# Interface mutations in a minibinder against a helix-turn-helix regulator

A helical methionine, whose long nonpolar side chain can mould itself to a partner, distinguishes the site considered here. It belongs to a helix-turn-helix transcriptional regulator from Pseudomonadota, the target of a 64-residue minibinder. All structures and mutational effects are computed, with none measured by experiment.

Target sequence: MTDRTTQFRAFSSEARLTILGWLADPRSRFGGQESADPVETGVCISLIAQAMGVAQPTASRHVDMLRQAGFVSLTRSRGWTYAKRDEAVIADFMTWLAQRVGPQRPGPTAEIRSESPREADGRSPRAGRQVR

Starting binder: MRRLVEAVRGMPIEAAIEMTKLMYMVMPKETMKEIVRELLKSEKFRRDREMREMLESMLRRLNQ

In silico complex, binder last:
Amino acid sequence: MTDRTTQFRAFSSEARLTILGWLADPRSRFGGQESADPVETGVCISLIAQAMGVAQPTASRHVDMLRQAGFVSLTRSRGWTYAKRDEAVIADFMTWLAQRVGPQRPGPTAEIRSESPREADGRSPRAGRQVR
Amino acid sequence: MRRLVEAVRGMPIEAAIEMTKLMYMVMPKETMKEIVRELLKSEKFRRDREMREMLESMLRRLNQ
Repeated sequence: MTDRTTQFRAFSSEARLTILGWLADPRSRFGGQESADPVETGVCISLIAQAMGVAQPTASRHVDMLRQAGFVSLTRSRGWTYAKRDEAVIADFMTWLAQRVGPQRPGPTAEIRSESPREADGRSPRAGRQVR
Repeated sequence: MRRLVEAVRGMPIEAAIEMTKLMYMVMPKETMKEIVRELLKSEKFRRDREMREMLESMLRRLNQ
């Protein structure tokens, strides 16, 4: 049970990648949030649900998967829950992922097994692209 | 992020392309601009037409 397995799973969703991208510039899409500053405090889960076009429990589940991976943190205020990116955790994971697939020198016995690491590449997005 | 850029520079071209696409989807705009500029300094990436054209297109879009 490594943080990397949880992180990879959280990243392997077009919906969750979309949420992360929105939270990277929250003023652009959520600048109209009245309850709190979307940059300083974060974006309310209800607004994320509205932007996704899904019910709030569905959005909350996506956000919780991102929280479990450490990619977002949650702040609760006056009955609302706000999600905000953790840049250090996201950058650390992306670096780890890139290092995992970087070149490696063959060992003294040189690839006798001919195994290649092959992770899921997130091939089947059905949702996440909605409104224009 | 120097470590992220160096990690991508060490990847095989096909993997670097996919990794850069993921980064483009999730990294903040100004951070991604810096990353793309640093990746374009790599001779390996400039020599690969697909990678170079992708990076140049991304930079153009990030600048408007």

This methionine, target Met94, shares a helix with Thr95, Leu97, Ala98 and Val101. The starting binder rests its first and second helices against that surface, and the second extends to target Phe11, Leu17 and Arg85. Each variant is made from, and compared with, the best design so far, called the reference.

## The second helix and the amino terminus

Once the Met19→Phe variant is considered, binding is expected to increase relative to the starting design. Both side chains project from the binder's second helix onto target Met94, Leu97 and Ala98, so the rigid aromatic ring probably fills the same nonpolar patch better. Elsewhere, binder Ala7 meets target Gln99, while binder Pro12 and Val26 lose target Gly102 and Leu20, respectively. This variant becomes the reference.

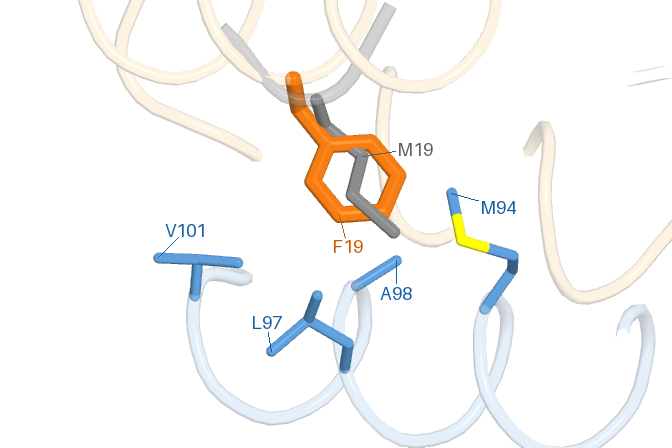
Met19→Phe, with the old side chain in gray, the new one in orange, and target Met94, Leu97, Ala98 and Val101 in blue. Each close-up shows one of several predicted models, with close polar atoms joined by dashes; the text counts only contacts that most of the models share.

In silico, the affinity of the variant with Met1→Pro and Met25→Arg improves over the reference. On the second helix, Met25 lies against target Leu17; arginine keeps that contact and adds a salt bridge to Glu14 and a hydrogen bond to Thr18. Neither residue at binder position 1 steadily touches the target, making arginine the likelier cause, although the mutations are not separated here. Both are carried forward.

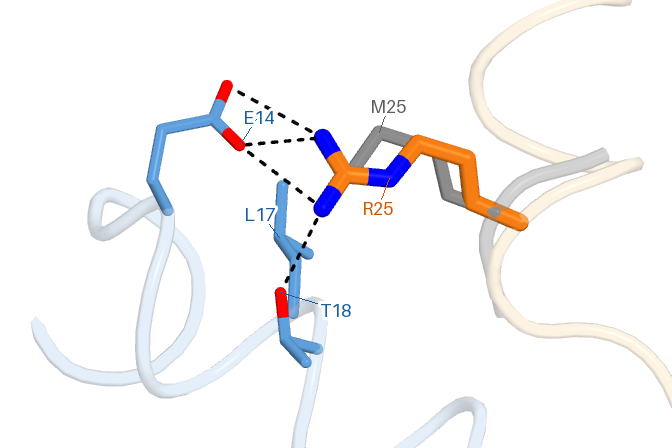
Met25→Arg beside target Glu14, Leu17 and Thr18.

In the model, Arg3→Lys with Lys29→Arg renders the binder no more or less sticky toward the target. Arg3, on the first helix, rests on target Thr95, which lysine only grazes. Position 29, on the third helix, has no lasting contact in either form. Both exchanges conserve charge, and neither is kept.

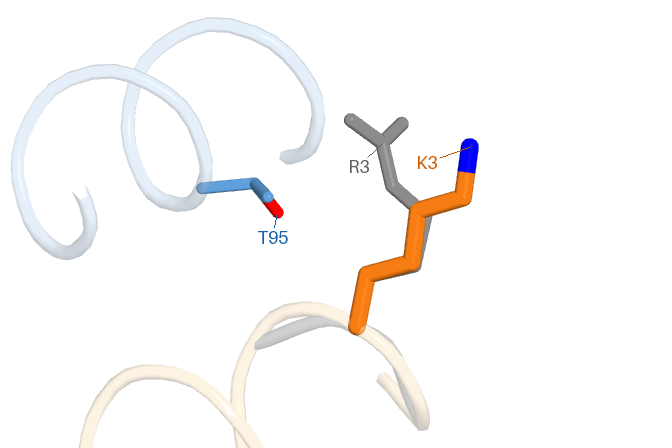
Arg3→Lys near target Thr95, with the old binder superposed on the new pose.

With Phe19→Ile and Arg25→Met together, binding is expected to fall far below the reference. In the reference, binder Phe19 covers target Met94, Leu97, Ala98 and also Val101, while Arg25 engages target Glu14, Leu17 and Thr18. The variant cannot be placed reliably on the target. Losing the ring, the polar bonds or both could be responsible.

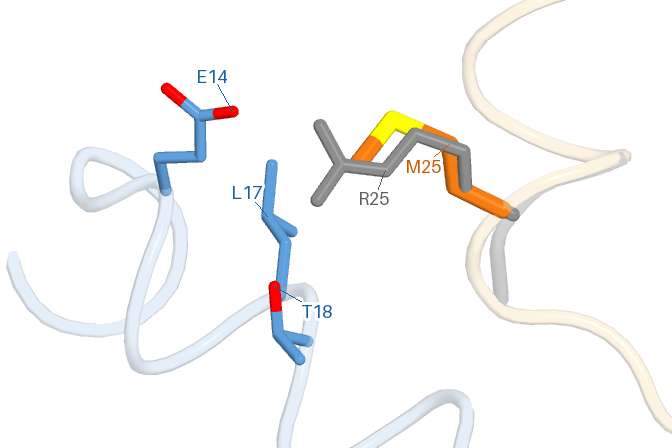
Arg25→Met with target Glu14, Leu17 and Thr18.

## Along the target's Met94 helix

The computed affinity of the Ala15→Glu variant is on par with the reference. Alanine, on the binder's second helix, makes no consistent contact, whereas glutamate reaches target Val101. A valine side chain offers a carboxylate no partner, which may be why the contact brings no clear benefit. Ala15 stays.

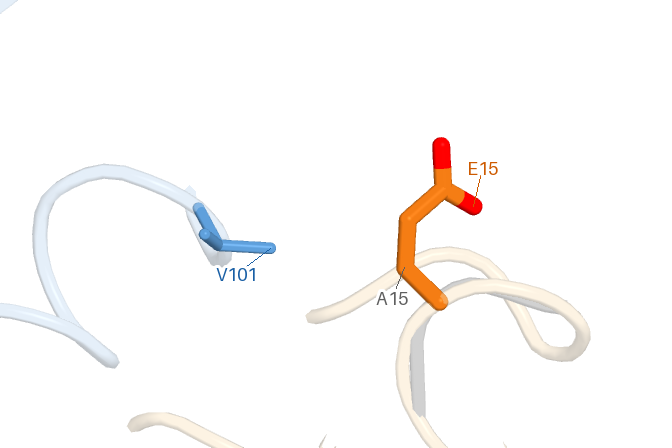
Ala15→Glu next to target Val101.

Pairing Ala15→Glu with Arg37→Glu leaves the binder's predicted grip about the same. Here Glu15 merely brushes target Val101, and position 37, on the third helix, holds no steady contact with either charge. Both positions appear peripheral, and the reference stands.

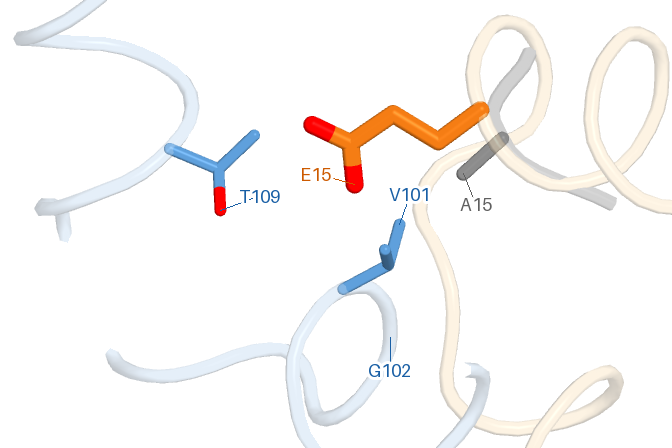
Ala15→Glu with target Val101, Gly102 and Thr109.

When Leu4→Met and Lys29→Arg are introduced, binding is expected to stay level with the reference. Leucine and methionine at this first-helix position both lean on target Met94, while binder residue 29 remains unengaged. One sizeable nonpolar side chain seems able to replace the other, but the variant is not adopted.

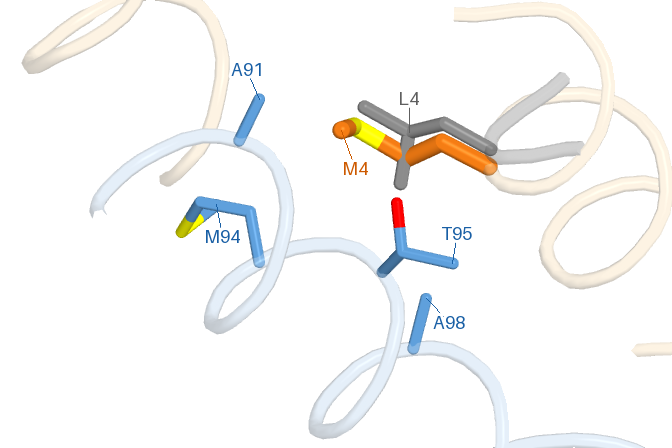
Leu4→Met among target Ala91, Met94, Thr95 and Ala98.

In silico, the affinity of the Phe19→Val variant declines steeply. Valine retains target Val101 but gives up Met94, Leu97 and Ala98, and the binder shifts position. This single mutation isolates the importance of binder position 19. A short, branched side chain apparently cannot span the patch that methionine and phenylalanine both reach, so being nonpolar is not enough.

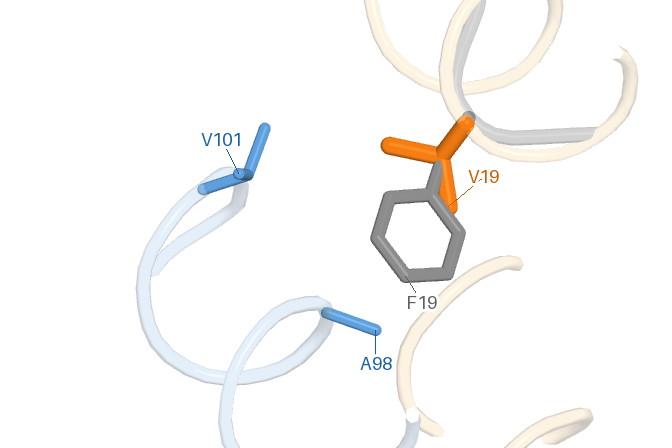
Phe19→Val near target Ala98 and Val101, with the old binder superposed on the new pose.

## The second helix and its neighbours

As modelled, Leu4→Val with Arg25→Met renders the binder much less sticky. Binder residue 4 moves from target Met94 to Thr95. Binder Met25 still touches target Leu17, as Val26 now does too, but the bonds to target Glu14 and Thr18 disappear. Their loss is a plausible cause, though the shorter side chain at position 4 may contribute.

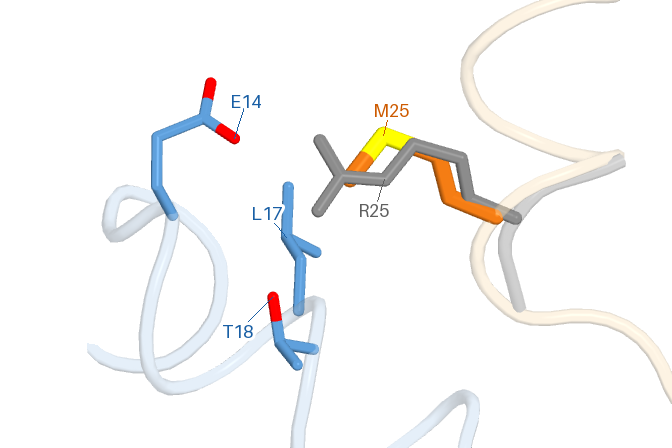
Arg25→Met opposite target Glu14, Leu17 and Thr18.

For the Met23→Leu variant, binding is expected to match the reference. Either side chain extends from the second helix to target Met94, suggesting that nonpolar bulk of about this size suffices without the sulfur. Met23 is retained.

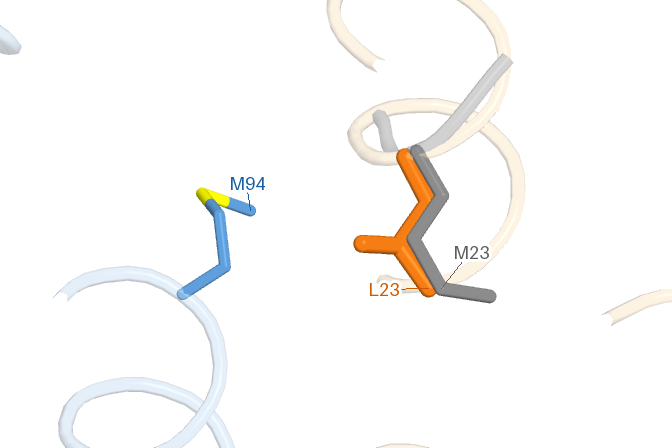
Met23→Leu against target Met94.

The calculated affinity of the variant with Pro12→Arg and Arg37→Glu is comparable to the reference. Pro12, in the loop between the binder's first two helices, skims target Gly102; arginine instead skims Gln104, Arg105 and Pro106. Binder residue 37 again has no stable partner. Trading such marginal contacts seems to matter little, and neither mutation is kept.

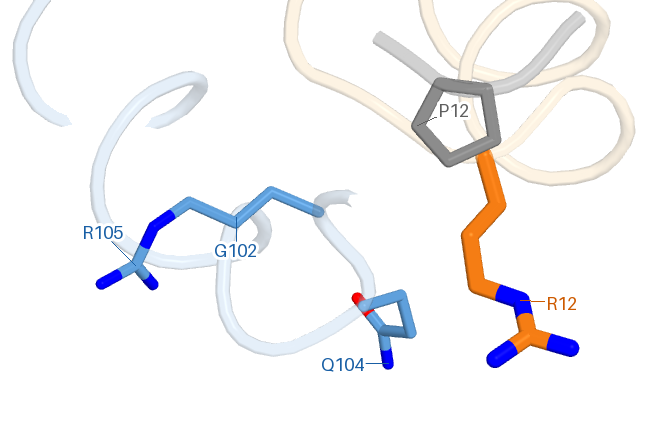
Pro12→Arg near target Gly102, Gln104 and Arg105.

Phe19→Lys with Met27→Phe is predicted to make the binder far less sticky. No dependable bound arrangement emerges, so the new contacts are unknown. Lysine would bring a charge into the nonpolar patch that Phe19 covers, which is probably costly. An effect of binder residue 27 cannot be excluded, although this loop methionine only lightly touches target Ala24, Arg85 and Met94 in the reference.

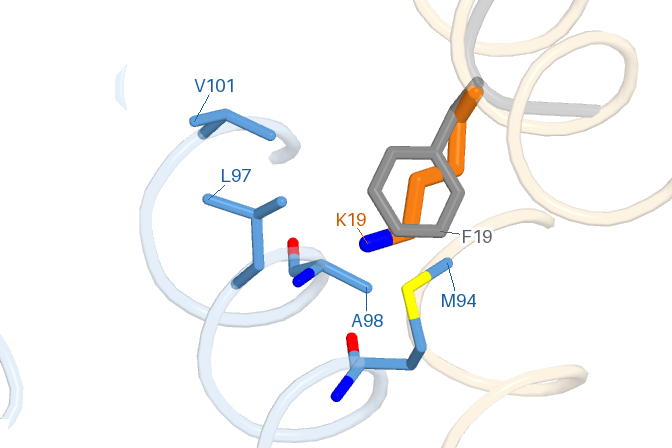
Phe19→Lys with target Met94, Leu97, Ala98 and Val101, the variant overlaid on the earlier design's pose.

Once Arg3→Lys is considered alone, binding is expected to remain level with the reference. Contact with target Thr95 again becomes glancing, which suggests that close packing by binder residue 3 is dispensable. The reference keeps its arginine.

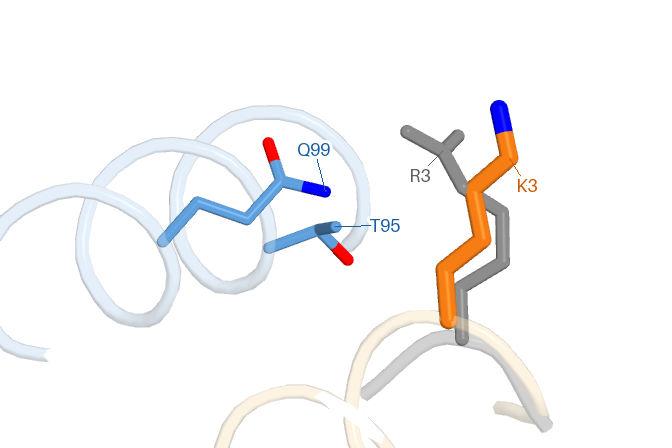
Arg3→Lys beside target Thr95 and Gln99.

In silico, the affinity of the variant with Arg25→Met and Val26→Asp drops sharply. In the reference, binder Val26 nestles against target Phe11 and Met94, and its backbone hydrogen-bonds to target Arg85. The variant's placement is uncertain, but it would put a carboxylate against those nonpolar side chains while removing the arginine that bonds to target Glu14 and Thr18. The two effects cannot be separated.

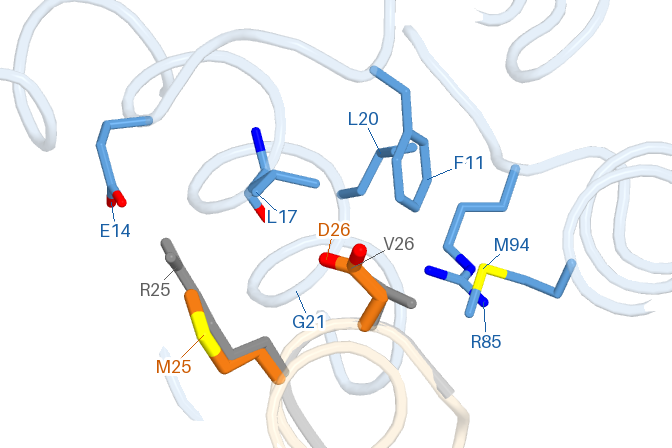
Val26→Asp and Arg25→Met near target Phe11, Glu14, Leu17, Arg85 and Met94, the variant overlaid on the earlier design's pose.

In the model, Leu22→Val renders the binder less sticky toward the target. From the second helix, leucine bridges target Phe11, Leu17 and Met94, whereas valine reaches only Phe11. Leucine's extra length probably lets it join the two helical parts of the site.

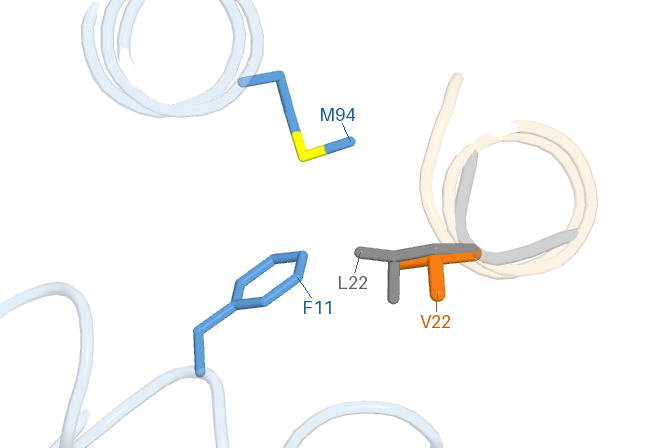
Leu22→Val with target Phe11 and Met94, the old binder superposed on the new pose.

## The helix ends and adjoining loops

With Arg3→Pro and Met11→Phe, binding is expected to decrease greatly. Proline exchanges arginine's packing on target Thr95 for faint contact with Thr95 and Gln99. In the binder's loop, phenylalanine keeps methionine's contact with target Ala98 and adds Gly102, yet binder Met23 loses target Met94. Proline may disturb the first helix, or the ring may displace neighbouring side chains; the variant does not distinguish these explanations.

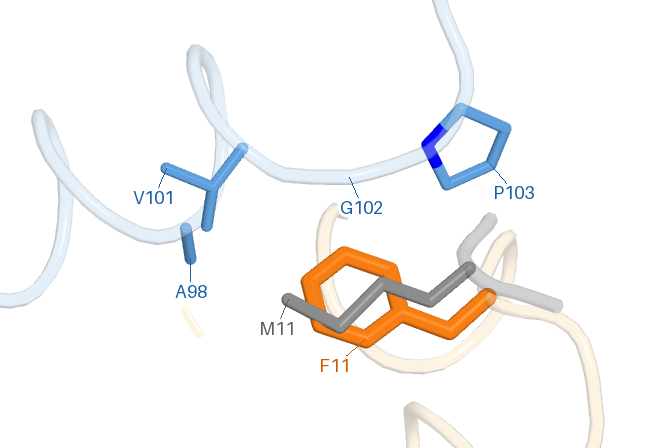
Binder Met11→Phe near target Ala98, Val101, Gly102 and Pro103.

The computed affinity of the variant with Arg25→Leu and Met27→Ile lies far below the reference. Its binding geometry is unresolved. Leucine cannot reproduce arginine's bonds to target Glu14 and Thr18, and isoleucine adds branching at a binder loop position that previously made only slight contact. The lost polar bonds are the likelier explanation, though either mutation may contribute.

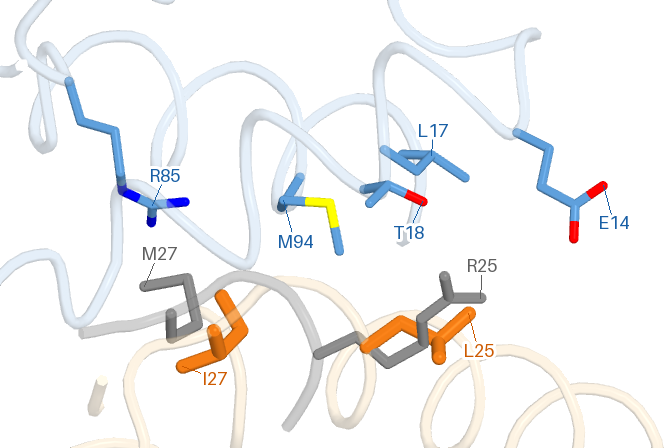
Arg25→Leu and Met27→Ile with target Glu14, Leu17, Thr18, Arg85 and Met94.

## The interface as a whole

The best design carries Met1→Pro, Met19→Phe and Met25→Arg. It is predicted to bind far better than the starting binder, and its interface is modelled with confidence.

Final binder: PRRLVEAVRGMPIEAAIEFTKLMYRVMPKETMKEIVRELLKSEKFRRDREMREMLESMLRRLNQ

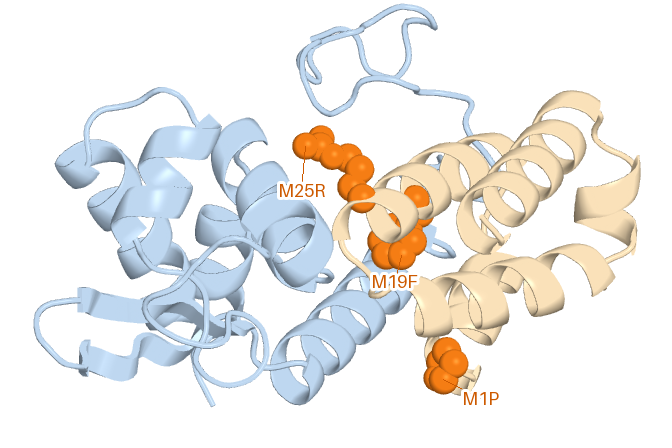
The final complex, with the target in pale blue, the binder in pale orange, and side chains that differ from the start as orange spheres.

The predictions favor an interface carried by the binder's second helix. Position 19 calls for a large nonpolar side chain over target Met94, Leu97, Ala98 and Val101, with phenylalanine the best of those tried. Binder position 22 benefits from leucine's reach across target Phe11, Leu17 and Met94. At binder position 25, arginine combines packing on target Leu17 with bonds to Glu14 and Thr18. Every variant that replaces it fares far worse, although each carries another mutation.

Around this core, the models accept leucine or methionine at binder positions 4 and 23 and support keeping Val26 against target Phe11 and Met94. The substitutions tried at binder positions 12, 15, 29 and 37 make little difference. The predictions argue most directly against shortening residue 19 or 22 to valine. On the weaker evidence of paired mutations, they also disfavor combining Arg3→Pro with Met11→Phe, placing a charge at position 19 or 26, and giving up Arg25.